User: The target is large ribosomal subunit protein eL31 from an unclassified Candidatus Naiadarchaeales: MKEGKDEAPKERKIKFERVYTVPIRQLVARQRRTRVAVRNLKNFVTRHTKAKEVKIEQELNEHIWERGDRKPPIRVRVSVSVDEEGLAVVNLKK
The starting binder is a nanobody: QVQLVESGGGLVQAEGSLRLSCLVSGDISDYYSLGWYRQAPGKQREFVARIFSDDDPDYADSVRGRFTISKDNSKKTLYLQMGSLQPEDTAVYYCRLDSFYDYWGQGTQVTVSS

In silico complex, binder last:
């Protein structure tokens, strides 16, 4: 019953990080536009980084949804970090 | 508000087959991917298979060649055809819809006996 078991949170080992400007708006039915924009962003990241999994961080998601489900941004500037496990994390780049 | 309902699980003998279904309450073509994950008792949830919006599939190495993922957009349903089942495939299988949020079903139990 030793207290001596140390467990630190596992850090991501980043392979690379890149900045992209991604066109995401598609002119589909208005109520579908923002969720399709999210799909398009994830497709772009997968295609350009070969990531196995794509996660959009909260600030970027809030930015994309800021004007509701009908008015996503035409494009977003993002920072994408891909770790050695194939996870791409996508953040808003100002 | 997107709901996912899995079905098709059950008990099956080794080398048997099952087909899982996941009924989605919305249009599935608007999402990045749909997939299946599984969790055995005492283990972390692990990836099984997914299908992207362009119908391109991706499989975990442990199931490649034995499982086939597909979807039917008109029926709003994701499928997993599982063949050559083994006891190590025993798990709760979850449907996942990948968007800005992850949407998960409640799971369906698959038990493979020898």
């Amino acid at each position: 019953m030793k207290e001596g078991k140390d467990e630190a949170p596992k850090e991501r080992k980043i392979k690379f990080e890149r900045v992209y400007t991604v066109p995401i708006r598609q002119l589909v039915a208005r109520q579908r536009r923002t969720r399709v924009a999210v799909r398009n962003l994830k497709n772009f990241v997968t295609r350009h980084t070969k990531a196995k999994e794509v996660k959009i961080e909260q600030e970027l998601n809030e930015h994309i949804w800021e004007r509701g489900d009908r008015k996503p941004p035409i494009r977003v500037r993002v920072s994408v970090s891909v770790d050695e496990e194939g996870l791409a994390v996508v953040n808003l780049k100002k | 508000q997107v709901q996912l309902v899995e079905s098709g699980g059950g008990l099956v003998q080794a080398e048997g087959s099952l087909r899982l279904s996941c009924l989605v309450s919305g249009d599935i073509s608007d999402y990045y991917s749909l997939g299946w994950y599984r969790q055995a008792p005492g283990k972390q949830r692990e990836f099984v298979a997914r299908i992207f919006s362009d119908d391109d599939p991706d499989y975990a190495d442990s199931v490649r060649g034995r499982f086939t993922i597909s979807k039917d957009n008109s029926k709003k349903t994701l499928y997993l055809q599982m063949g050559s089942l083994q006891p190590e495939d025993t798990a709760v299988y979850y449907c996942r819809l990948d968007s800005f949020y992850d949407y998960w079903g409640q799971g369906t139990q698959v038990t493979v006996s020898s």
How does it sit?

Advisor: It lies against a basic helical stretch and a nearby strand. Numbering each chain sequentially, binder Asp30 forms salt bridges with target Arg32 and Arg35, and binder Tyr32 rests on target Lys42, Asn43 and Thr46. Binder Asp98 pairs with target Lys42, while binder Arg50 and Arg96 pair with target Glu53. All structures and outcomes here are computed predictions, not measurements.

User: Binder Phe100, in CDR3, rests against target Asn61. What does F100L do?

Advisor: Predicted binding is much weaker, with no reliable pose. Leucine is also hydrophobic, so the ring's size or flatness may matter.

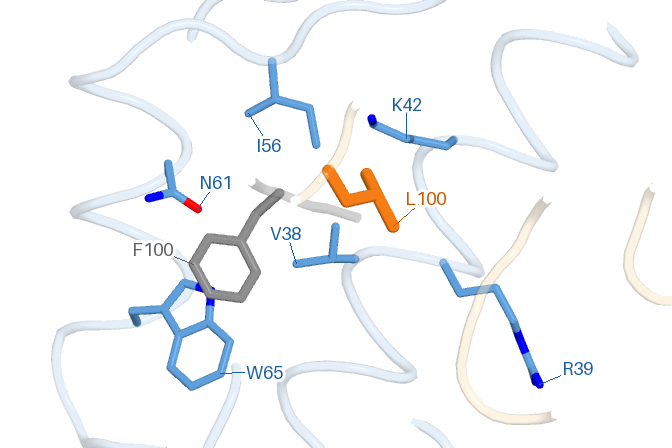
F100L near target Lys42, Asn61 and Trp65, with the old side chain gray, the new one orange and target residues blue. The close-ups each come from a single predicted structure, whose polar contacts are dashed; the text counts only contacts that most of the models share.

User: What about Y31P in CDR1, where the tyrosine lies against target Arg35?

Advisor: The predicted effect is strongly negative, and no dependable pose emerges. Proline removes the ring and restricts the backbone, possibly distorting the loop.

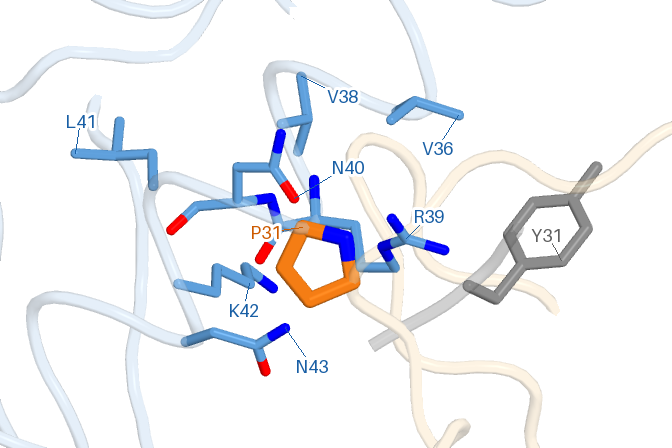
Y31P with target Val36, Arg39 and Lys42.

User: In CDR3, Ser99 hydrogen-bonds through its backbone to target Lys42. And S99G?

Advisor: Predicted binding is much stronger, making this the running best. The Lys42 bond survives as the pose shifts. Binder Asp30 leaves target Arg35 and takes over Ser29's backbone bond to target Arg39. Binder Tyr32 also reaches Arg39, and binder Tyr37 bonds to target Lys52's backbone. Serine's hydroxyl may have suited this spot poorly.

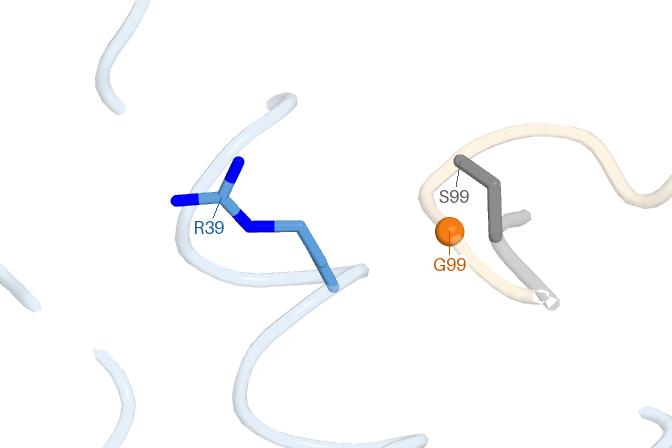
S99G beside target Arg39.

User: Pro57, in CDR2, has no lasting target contact. How does P57T fare?

Advisor: The predicted effect is negative. Threonine makes no steady contact either, and neighbouring binder Asp56 loses its salt bridge to target Arg47. Proline may hold the loop in shape.

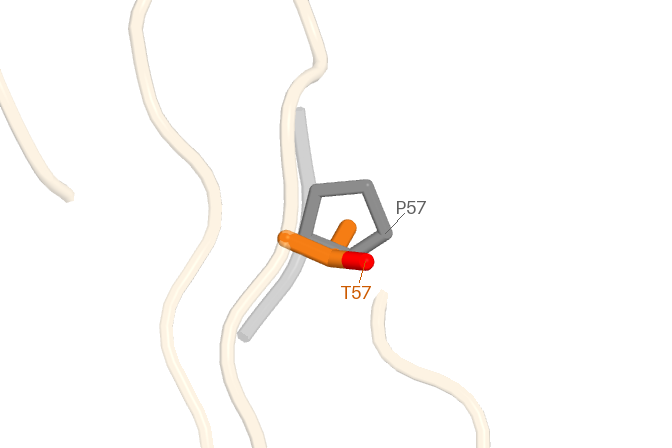
P57T, with no target residue close enough to draw.

User: And P57I, at that same noncontacting proline?

Advisor: It gives much weaker predicted binding. Isoleucine also stays off the target, but the pose moves, and binder Tyr37 and Phe47 lose target Lys52. With polar and hydrophobic replacements both worse, proline's role is probably structural.

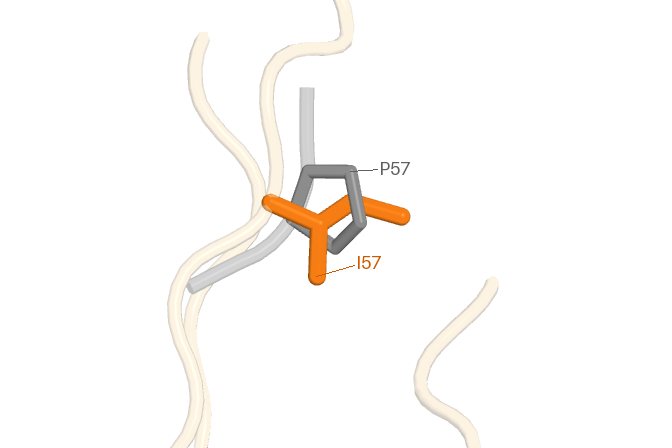
P57I, with no target residue within drawing range.

User: In the running best, Phe100 sits against target Arg35, Val38 and Trp65, its backbone bonded to Lys42. What about F100E?

Advisor: The predicted effect is strongly negative, leaving no credible pose. Despite the positive charges nearby, glutamate probably cannot replace a ring against valine and tryptophan.

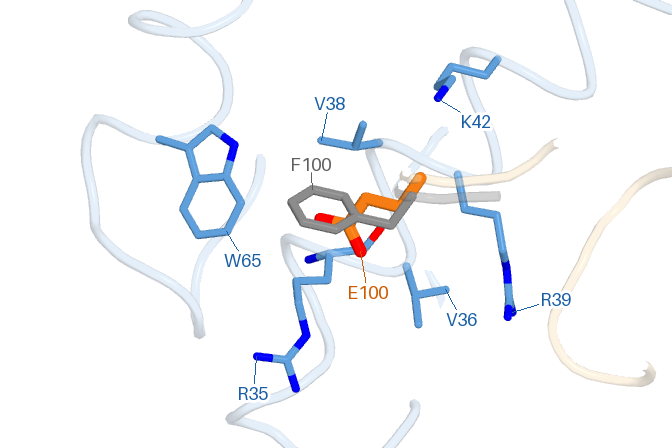
F100E among target Arg35, Val38 and Trp65.

User: Binder Tyr32, in CDR1, covers target Arg39, Lys42, Asn43 and Thr46. What does Y32R do?

Advisor: Predicted binding is far weaker. Arginine hydrogen-bonds to Asn43 and Thr46, but the pose shifts and binder Phe52 loses target Thr46 and Arg47. Positive charge beside Arg39 and Lys42 is probably unwelcome.

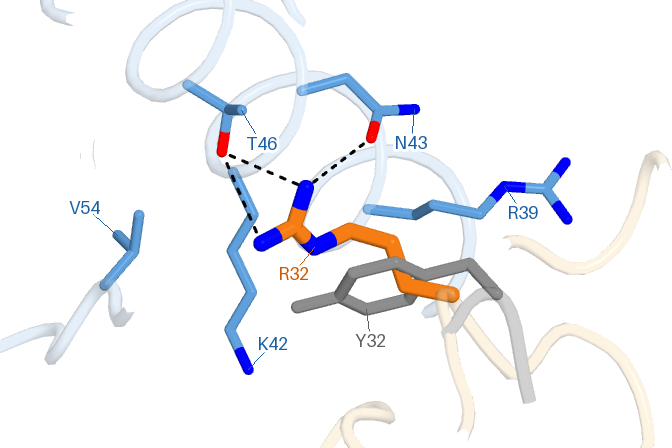
Y32R with target Arg39, Lys42, Asn43 and Thr46.

User: What about F52D in CDR2, where the phenylalanine leans on target Thr46 and Arg47?

Advisor: Here the predicted effect is strongly negative, without a reliable pose. Aspartate could in principle pair with arginine, but likely offers too little packing surface.

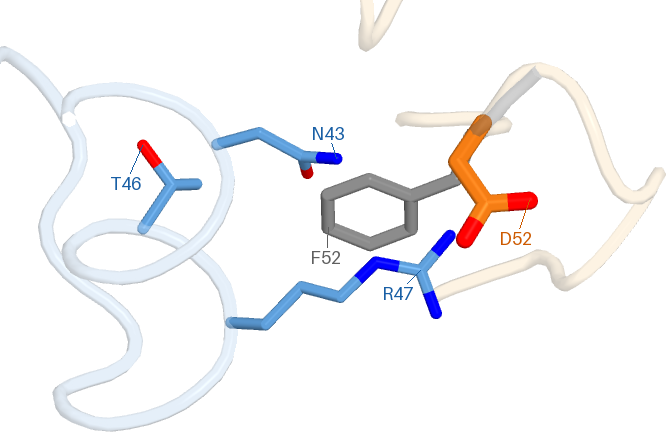
F52D near target Asn43, Thr46 and Arg47.

User: Arg50, in CDR2, now hydrogen-bonds to the backbone of target Lys50 and Ala51. And R50W?

Advisor: Much weaker binding is predicted, and the pose becomes uncertain. A rigid indole probably cannot reproduce arginine's reach and multiple hydrogen-bond donors.

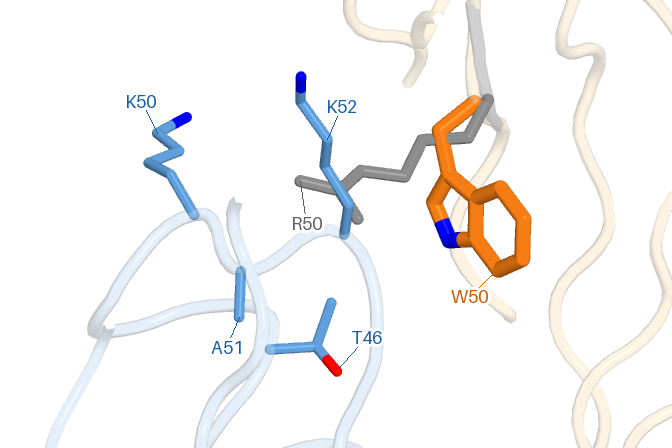
R50W beside target Lys50, Ala51 and Lys52.

User: Asp30, in CDR1, has a backbone bond to target Arg39. How does D30L fare?

Advisor: The predicted effect is heavily negative, with no trustworthy pose. A backbone bond alone doesn't explain that, but losing an acid near several target arginines might.

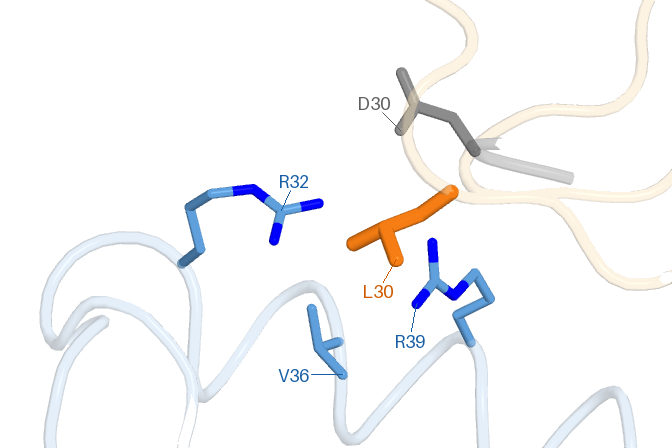
D30L with target Arg32, Val36 and Arg39.

User: Gly99 bonds to target Lys42 through its backbone. What about G99L?

Advisor: Predicted binding is essentially unchanged, so glycine stays. Leucine keeps that bond and nestles against target Arg35, Val38 and Arg39, while a pose shift costs binder Tyr32 its Arg39 contact. Gains and losses may cancel, and small size seems not to be required.

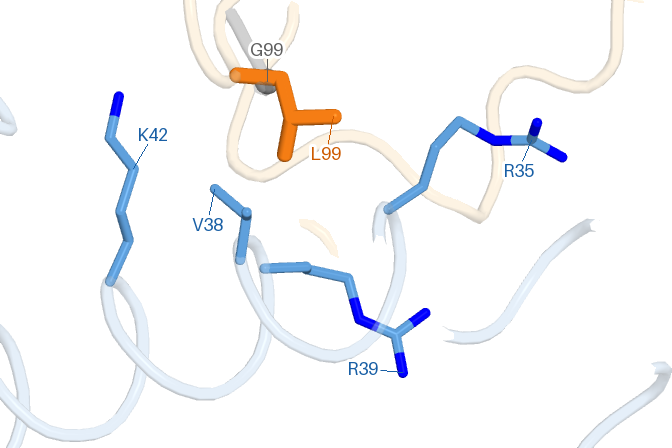
G99L among target Arg35, Val38, Arg39 and Lys42.

User: Returning to Asp30 and its backbone bond to target Arg39, what does D30Y do?

Advisor: It makes predicted binding much weaker, and no convincing pose forms. Like leucine, tyrosine adds bulk and removes the charge, and either could be responsible.

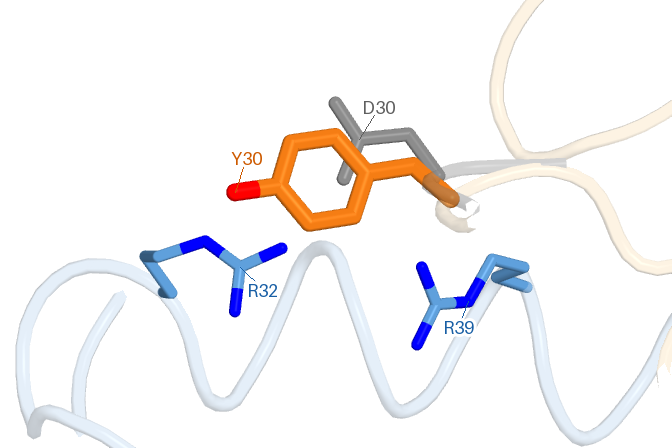
D30Y near target Arg32 and Arg39.

User: Tyr101, in CDR3, makes no steady target contact. And Y101G?

Advisor: The predicted effect is positive, and this joins S99G in the running best. Glycine has no lasting contact either, but the pose shifts. Binder Asp30 regains its salt bridge to target Arg35, and Ser29 its bond to target Arg39, while binder Tyr37 and Phe47 leave target Lys52. A freer CDR3 may let the binder settle differently.

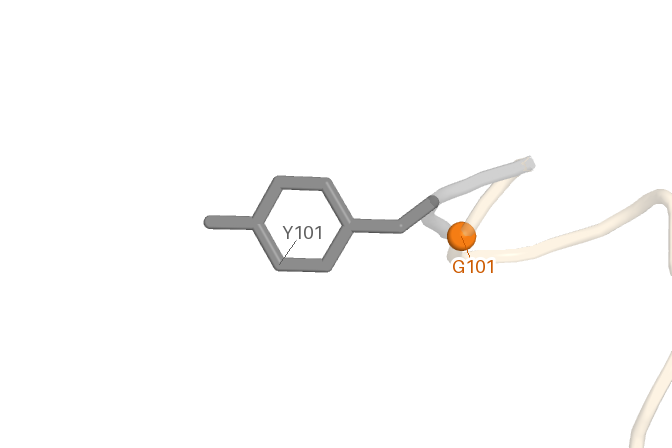
Y101G, with no target residue near enough to draw.

User: Asp98, in CDR3, forms a salt bridge with target Lys42 but sits near the like-charged target Glu53. What about D98N?

Advisor: Predicted binding is weaker. Asparagine hydrogen-bonds to Lys42 instead, and binder Asp30 loses a salt bridge to target Arg39. The attraction to Lys42 seems to outweigh any repulsion from Glu53.

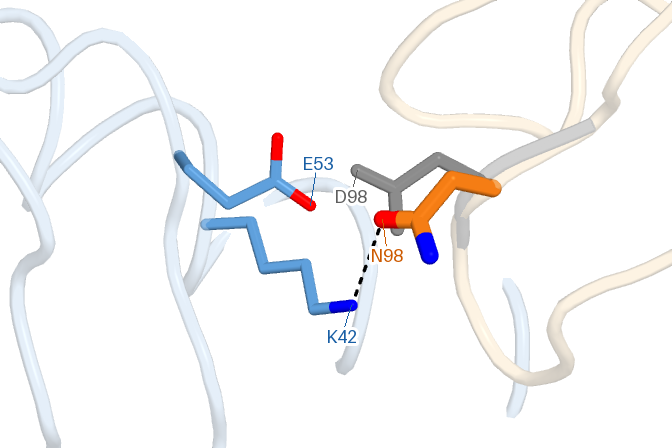
D98N with target Lys42 and Glu53.

User: Asp30 now pairs with target Arg32, Arg35 and Arg39 and touches Val36. How does D30Y fare in this setting?

Advisor: The predicted effect is strongly negative, with no dependable pose. A neutral ring cannot form those salt bridges, which is the likely cost.

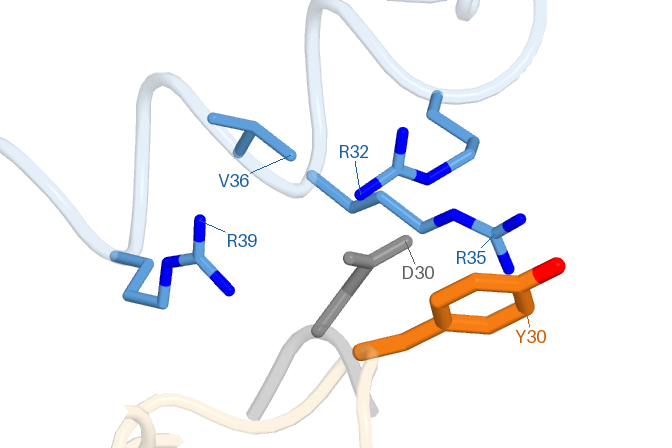
D30Y among target Arg32, Arg35, Val36 and Arg39.

User: Binder Arg50 now hydrogen-bonds to the backbone of target Lys52. What does R50Y do?

Advisor: Predicted binding is far weaker, and the pose is unresolved. Like tryptophan, tyrosine probably lacks the flexible reach to bond with this backbone.

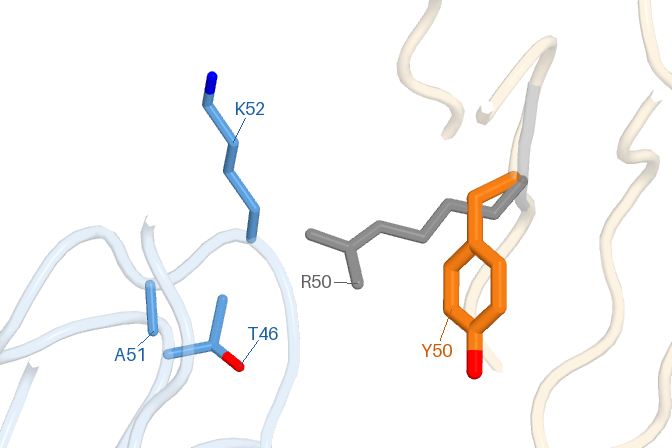
R50Y near target Thr46, Ala51 and Lys52.

User: Which design is best overall?

Advisor: It is S99G+Y101G, with a confidently modelled interface and much stronger predicted binding than the start: QVQLVESGGGLVQAEGSLRLSCLVSGDISDYYSLGWYRQAPGKQREFVARIFSDDDPDYADSVRGRFTISKDNSKKTLYLQMGSLQPEDTAVYYCRLDGFGDYWGQGTQVTVSS

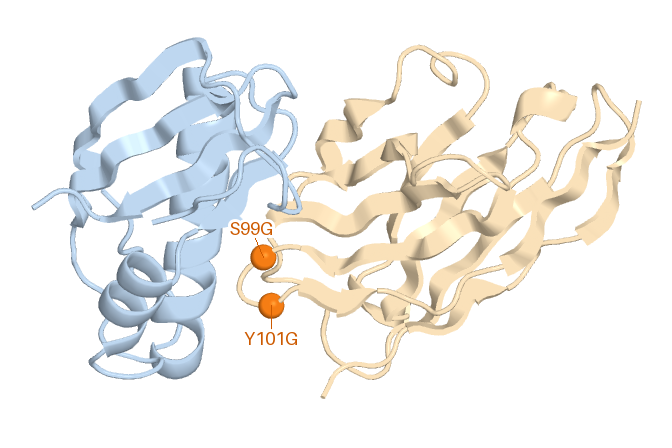
The final complex, target pale blue and binder pale orange, with orange spheres at the changed positions 99 and 101.

User: What does this target want from a binder?

Advisor: The predictions favor acids facing its basic helix: binder Asp30 for target Arg32, Arg35 and Arg39, and binder Asp98 for target Lys42. They also favor aromatic rings, with binder Tyr32 across target Arg39 to Thr46 and binder Phe100 against target Arg35, Val38 and Trp65. Binder Arg50 suits the backbone around target Lys52. Binder Arg96 pairs with target Glu53, though no variant tests it.

Within CDR3, glycine or leucine is preferred to serine at 99, and glycine to tyrosine at 101. Pro57 and Phe52 look worth keeping in CDR2. The predictions argue against neutralizing either acid, putting charges in place of the contacting rings, leucine at 100, an aromatic at 50, or proline at 31.